# A nanobody at the tryptophan face of a cold-shock protein

A tryptophan stands out from the β-sheet of this target, a cold-shock protein from unclassified Candidatus Rokubacteria. Beside it lie a phenylalanine and several aliphatic side chains, with charged residues nearby.

Target sequence: MDGQIKFYDESTAWGIILGDDGGLYVVRGTLRSGPPLQVGDRVVFEPRAAPGGPRAAGVQRVASAEVPPKTKE

Starting nanobody (VHH): EVQLVESGGGLVQAGGSLRLSCAASGFLSRNYFRTWYRQAPGKEREWVAAISSNGYTTYADSVKGRFTISRDNSKNTVYLQMNSLKPEDTAVYYCNVIQLPSSGRLESYWGQGTQVTVSS

Predicted structure:
Amino acid sequence: MDGQIKFYDESTAWGIILGDDGGLYVVRGTLRSGPPLQVGDRVVFEPRAAPGGPRAAGVQRVASAEVPPKTKE
Amino acid sequence: EVQLVESGGGLVQAGGSLRLSCAASGFLSRNYFRTWYRQAPGKEREWVAAISSNGYTTYADSVKGRFTISRDNSKNTVYLQMNSLKPEDTAVYYCNVIQLPSSGRLESYWGQGTQVTVSS
């Protein structure tokens, strides 16, 4: 799923993604490479149900017109 | 532990206005995301508006231009100003906070909700 970062706190490494489905998803952690997630960044992620509400897994910043490379298998 | 209490709901005619309040008590961390949600009968709960601890605001498309989220940090309260109300805005409105305190555990707290009914 694609979405956009609406809130991200670098000091605690968590934030909120507005998914293209209109849902809000919690993201935790930082990207493996590149600059930290910032408000306004376009991202791709896997939605996951979680006890504390919907979560975003496997978050990657989207590059224009290209398929983002995966960093793990 | 955080407790959230909504107030300001009621019955209003279409085109009218209401202001909802969500007072927080207990410990709020410095970094939080406070959201208004709503749930109409037979529908899933949907987010409406949100404000972050650094003041960033965002709105669902269905309410953009009509609703305004704001906060008063001295009272630990967020507000939802709802203008140009329509019958489809009828729902129970809930406030929520998501925060990550120093314990490292992500916390989510909900209020009990306040009913908004918009008559045609």

Numbering runs sequentially along each chain, without an antibody scheme. Every substitution was made in the binder, and each mutant was compared with the best design so far, the working design. All structures here, and all gains, losses and ties, were estimated by computation and not measured.

## The rim and the CDR3 contacts

The first mutant combined Y56R in CDR2 with S108N in CDR3. Y56 had no steady partner, and S108 only grazed target G52. Following these substitutions, the nanobody was predicted to bind more tightly, and it became the working design. R56 lay against target V39, N108 hydrogen-bonded to the G52 backbone, and CDR1 gained packing on target W14 and L24. Arginine's reach and asparagine's amide may both have helped.

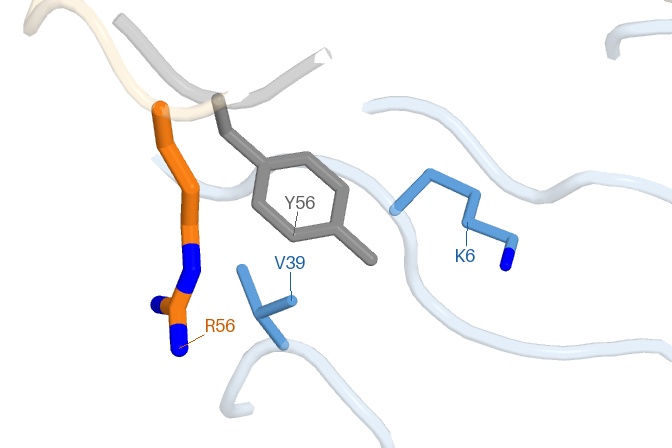
Y56R beside target K6 and V39, with the old side chain gray, the new one orange and target residues blue. In every panel, a dashed line is a polar contact in that particular model; some don't hold up in repeat predictions, and the text doesn't count them.

R105G and L106T came next, both in CDR3. R105 made no lasting contact, whereas L106 rested on target W14, V26, R28 and R55. With the pair in place, the modelled target was engaged about as well as before, and the working design stood. T106 touched target G52 and hydrogen-bonded to R55, but the binder's bonds from G104 to R28 and from N108 to G52 disappeared. Gains and losses may have cancelled.

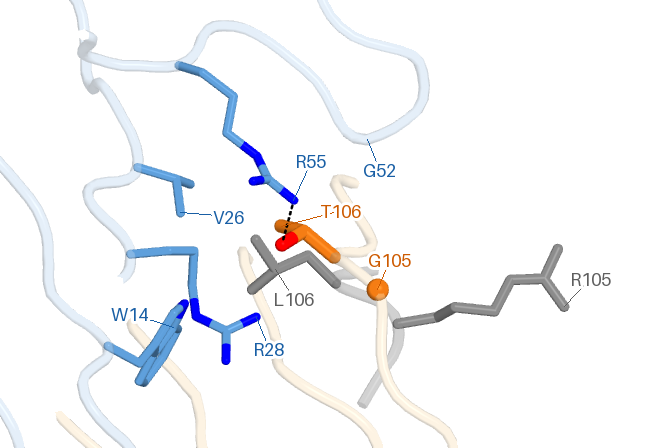
L106T and R105G with target W14, V26, R28, G52 and R55.

L100I moved the branch point of a CDR3 leucine that sat on target W14. Binding-wise, this mutant was predicted to be impaired, and it was dropped. I100 reached both W14 and R28, but CDR1 lost its recently gained packing on target W14 and L24. Branching nearer the backbone perhaps shifted how the binder sat.

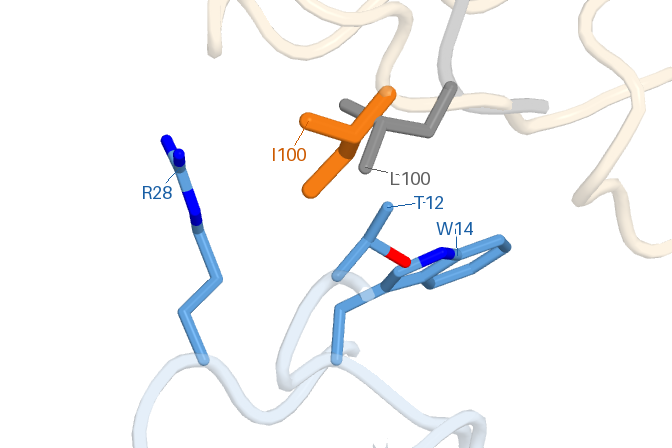
L100I with target T12, W14 and R28.

## CDR1 and CDR2 along the sheet

N31Y was paired with S52A. In CDR1, N31 hydrogen-bonded to target D9 and T12 and touched W14, while S52 in CDR2 met target F7. As far as computed binding went, the pair was detrimental and was not kept. Y31 touched the same residues without the hydrogen bonds, and A52 still met F7. The lost bonds are a plausible cause, though neither substitution was tested alone.

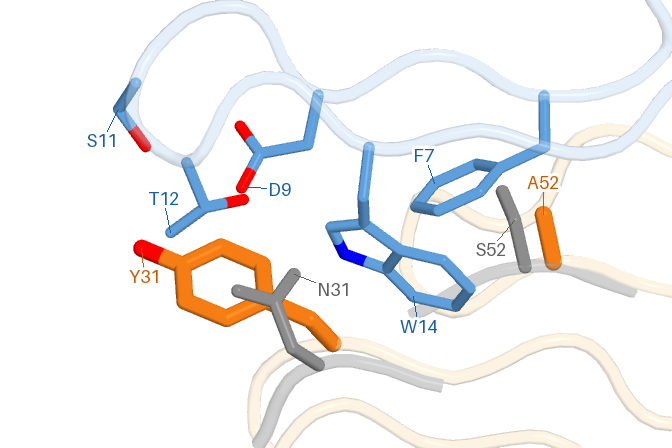
N31Y and S52A with target F7, D9, S11, T12 and W14.

R56S shortened the arginine lying against target V39. The predicted grip loosened, so arginine stayed. Serine found no steady partner, much like the original tyrosine, suggesting that a long, flexible side chain was useful for reaching this target loop.

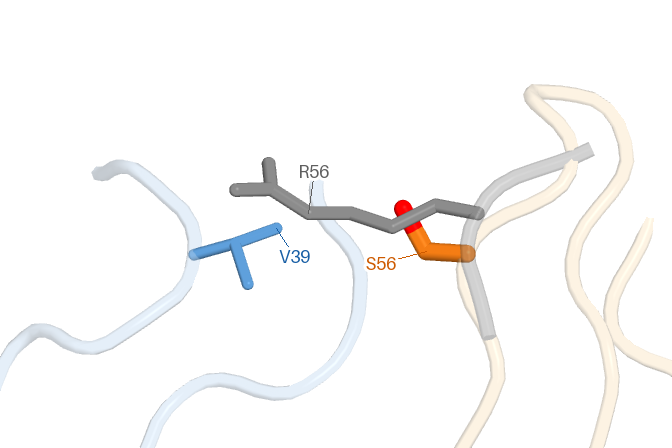
R56S beside target V39.

F33N and L100F altered the CDR1 ring covering target K6, F7, I16 and L24, and the leucine on target W14. Following these changes, the nanobody was expected to bind far less tightly, and both were discarded. No reliable bound arrangement emerged. Removing a ring from a nonpolar patch could have been costly, as could crowding the tryptophan.

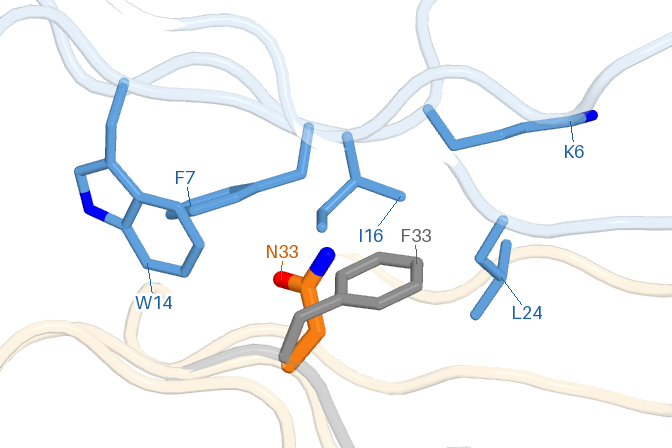
F33N, overlaid on the earlier design's pose, with target K6, F7, W14, I16 and L24.

T58G removed a CDR2 side chain that leaned on target K6. With glycine in place, the target was engaged less well in the model, and threonine was retained. The K6 contact vanished, and glycine may also have made this stretch of backbone floppier.

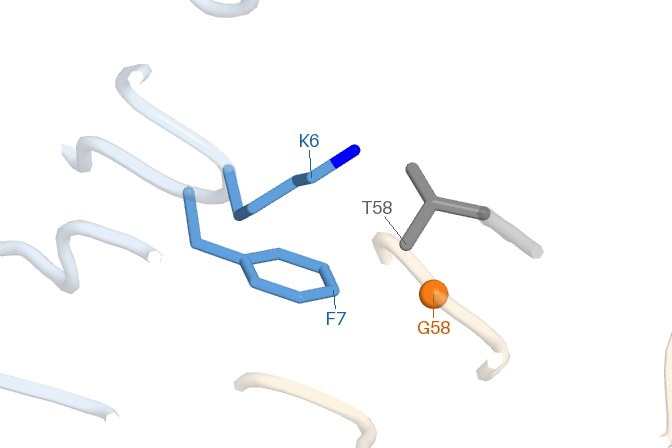
T58G with target K6 and F7.

## The loops around target W14

L106T then appeared alone, replacing the leucine against target W14, V26, R28 and R55. Binding-wise, the mutant was predicted to be improved, and it became the working design. T106 hydrogen-bonded to W14, and binder framework residue Y37 bonded to the backbone of target G22. A small polar side chain seemed to suit this spot. Since the same substitution had only tied when accompanied by R105G, that glycine probably offset its benefit, perhaps by changing the loop's shape.

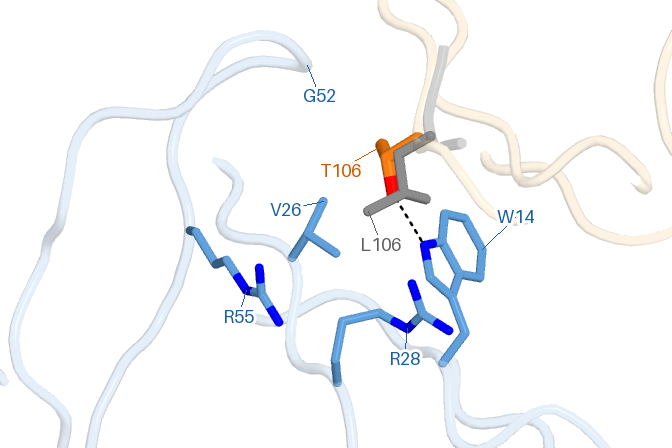
L106T with target W14, V26, R28, G52 and R55.

Y32W in CDR1 arrived with P101L in CDR3. Y32 merely brushed target W14, and P101 had no stable contact. For predicted binding, the pair was beneficial, and both were carried forward. Neither new residue made more contact than its predecessor. Binder W47 gained packing on target K6, while binder N31 lost its hydrogen bonds to D9 and T12. These contacts did not readily explain the gain.

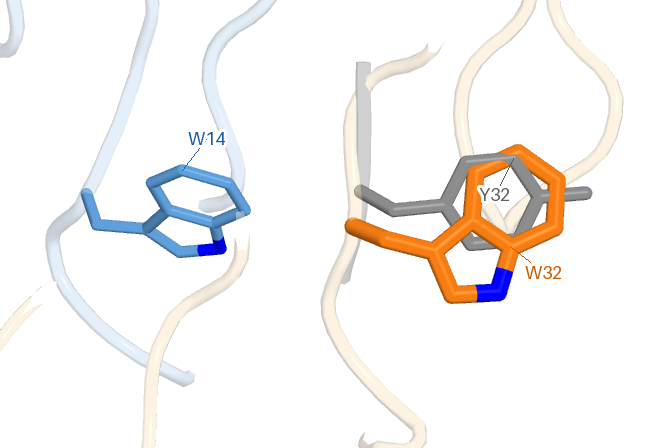
Y32W beside target W14.

I98E put a carboxylate where a CDR3 isoleucine had nestled against target I16 and L24. The modelled grip loosened greatly, and the mutant was rejected. E98 instead met target W14 and V26 and formed a salt bridge with R55, while binder F33 lost touch with L24. The salt bridge apparently could not repay the lost nonpolar packing and the cost of stripping water from a charge.

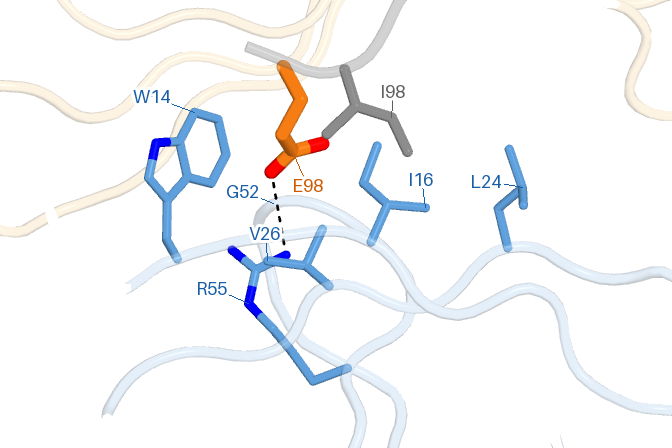
I98E with target W14, I16, L24, V26, G52 and R55.

W32Y restored tyrosine where the binder's tryptophan had skimmed target W14. Following this reversal, the nanobody was predicted to bind about as tightly as the working design, which kept W32. Tyrosine made equally little contact. The two rings looked interchangeable, pointing to P101L as the source of the earlier gain, possibly through the conformation of CDR3.

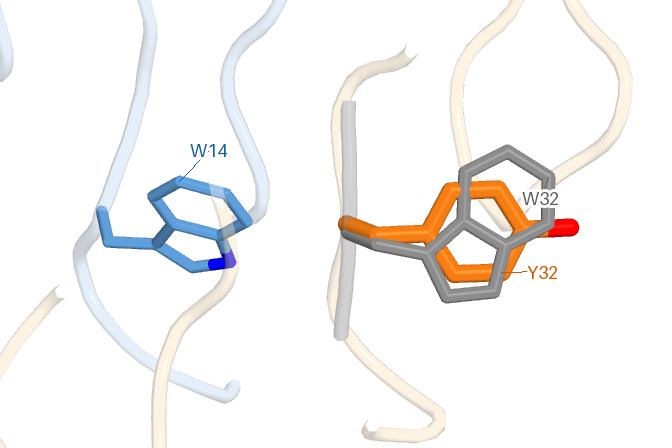
W32Y beside target W14.

F33I and G104I changed the ring over target K6, F7, I16 and L24 and the CDR3 glycine whose backbone bonded to target R28. With both isoleucines in place, computed engagement was far worse, and neither was kept. I33 held only F7 and I16. The I104 backbone bonded to target R55, and binder S103 took over R28. Reduced coverage of the sheet or a rearranged loop could have been responsible.

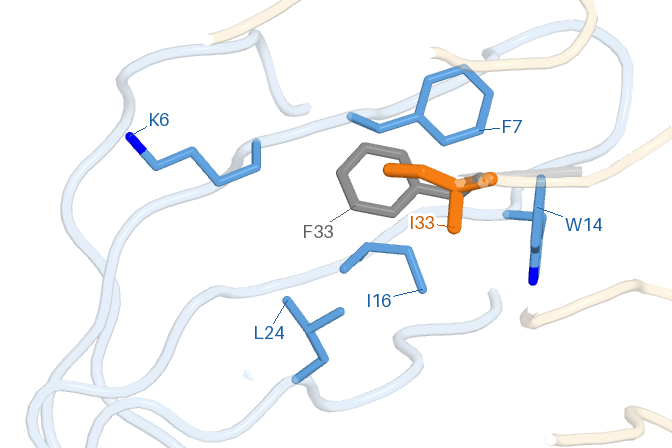
F33I with target K6, F7, W14, I16 and L24.

## Binder position 100 and the nonpolar patch

S52N and L100R replaced the serine on target F7 and the leucine that now lay against target T12, W14 and R28. In binding terms, the mutant was predicted to be impaired and was set aside. N52 kept F7, but R100 held only T12 and W14, and binder T106 lost its packing on target V26. Repulsion between the new arginine and target R28 may have contributed.

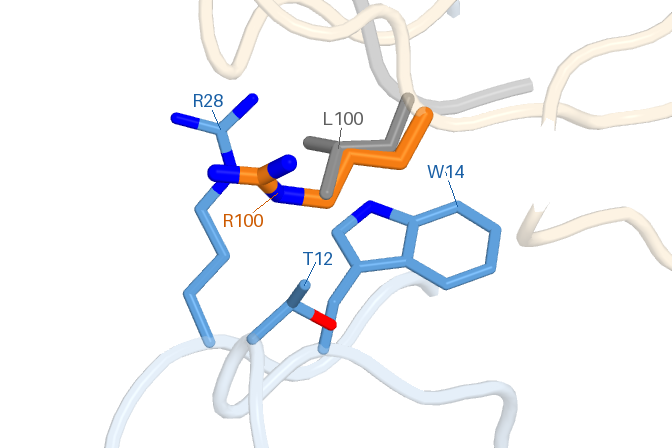
L100R with target T12, W14 and R28.

N31V with L100F changed two residues that touched target W14, the leucine also meeting T12 and R28. As far as predicted binding went, this was severely detrimental, and the working design stood. The mutant could not be placed on the target with confidence. As in the earlier mutant carrying L100F, excess bulk beside W14 was a possible cause.

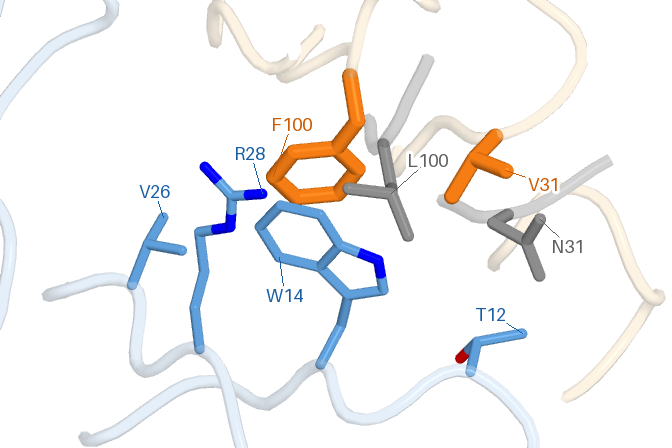
L100F and N31V with target T12, W14, V26 and R28.

N54G and L100N removed a CDR2 side chain that scarcely reached target F7 and swapped the leucine on T12, W14 and R28 for an amide. The computed grip loosened, and neither was adopted. G54 remained marginal, while N100 kept W14 and hydrogen-bonded to R28 but lost T12. Binder N31 and T106 also regained hydrogen bonds, so added polar contacts seemed a poor exchange for leucine's packing, although the glycine may have shared the blame.

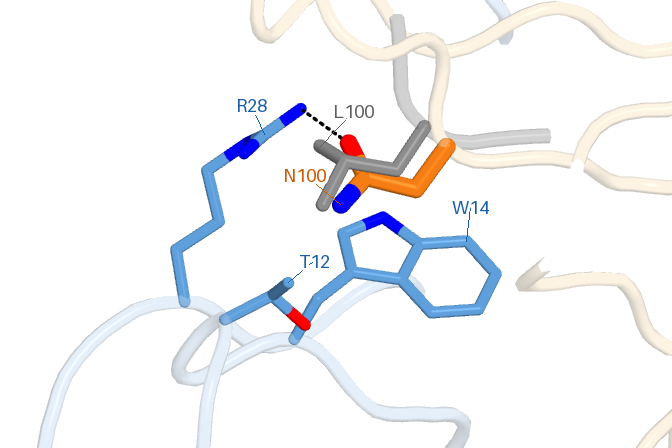
L100N with target T12, W14 and R28.

R56P was combined with L100F. By now R56 only grazed target V39, while L100 still lay on T12, W14 and R28. Following these substitutions, far weaker binding was predicted, and both were dropped. There was no trustworthy complex to inspect. Proline might have distorted CDR2, but all three mutants carrying L100F had failed in this way, making it the common suspect even though it was never isolated.

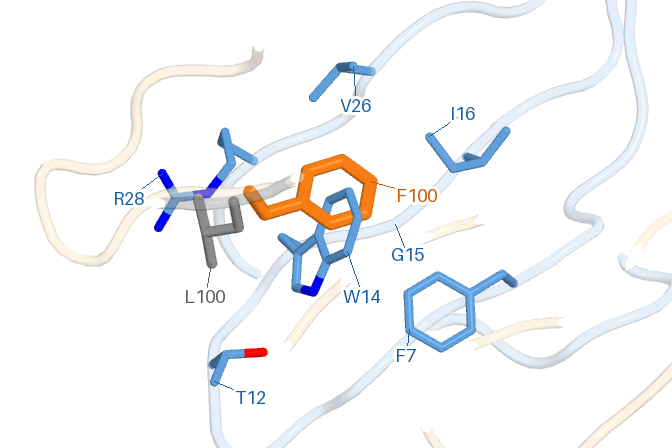
L100F, overlaid on the earlier design's pose, with nearby target residues including T12, W14, V26 and R28.

F33Y and I98F enlarged two residues that shared target I16 and L24, with F33 also covering K6 and F7. With these in place, the target was expected to be engaged far less well, and the mutant was discarded. Modelling gave no dependable placement. An added hydroxyl and a new ring may have overfilled this nonpolar patch, but their effects could not be separated.

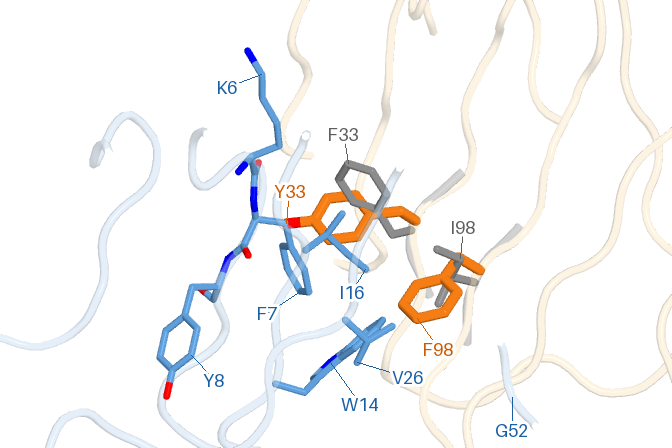
F33Y and I98F, overlaid on the earlier design's pose, with target residues including K6, F7, W14, I16 and V26.

## The whole interface

The best design carried Y32W, Y56R, P101L, L106T and S108N. It was predicted to bind far better than the starting nanobody, and its interface was modelled with confidence.

Final sequence: EVQLVESGGGLVQAGGSLRLSCAASGFLSRNWFRTWYRQAPGKEREWVAAISSNGRTTYADSVKGRFTISRDNSKNTVYLQMNSLKPEDTAVYYCNVIQLLSSGRTENYWGQGTQVTVSS

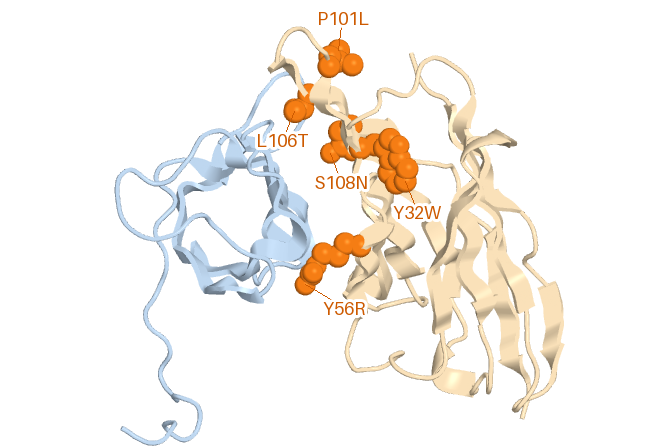
The final complex, with the target pale blue, the binder pale orange and side chains that differ from the start as orange spheres.

The predictions favored closely fitted nonpolar side chains over the target's sheet: phenylalanine at binder position 33 across K6, F7, I16 and L24, isoleucine at 98 on I16 and L24, and leucine at 100 against T12, W14 and R28. Every mutant that altered one of these three fared worse, though often with a second substitution present.

Around that core, they favored threonine at 58 against target K6, a long arginine at 56 near target V39, and a small threonine at 106, finally resting on target V26, with binder R105 retained. Leucine appeared preferable to proline at 101, and either tyrosine or tryptophan served at 32. Binder T35, Y37 and W47 added contacts but were never varied, and the G104 backbone held target R28.

The models argued against charge at 98, β-branching at 100, and trimming 56 or 58. Less directly, they disfavored aromatic or polar residues at 100 and any tested replacement of F33. On this surface, an extra hydrogen bond or salt bridge was not predicted to make up for disturbed packing in the core.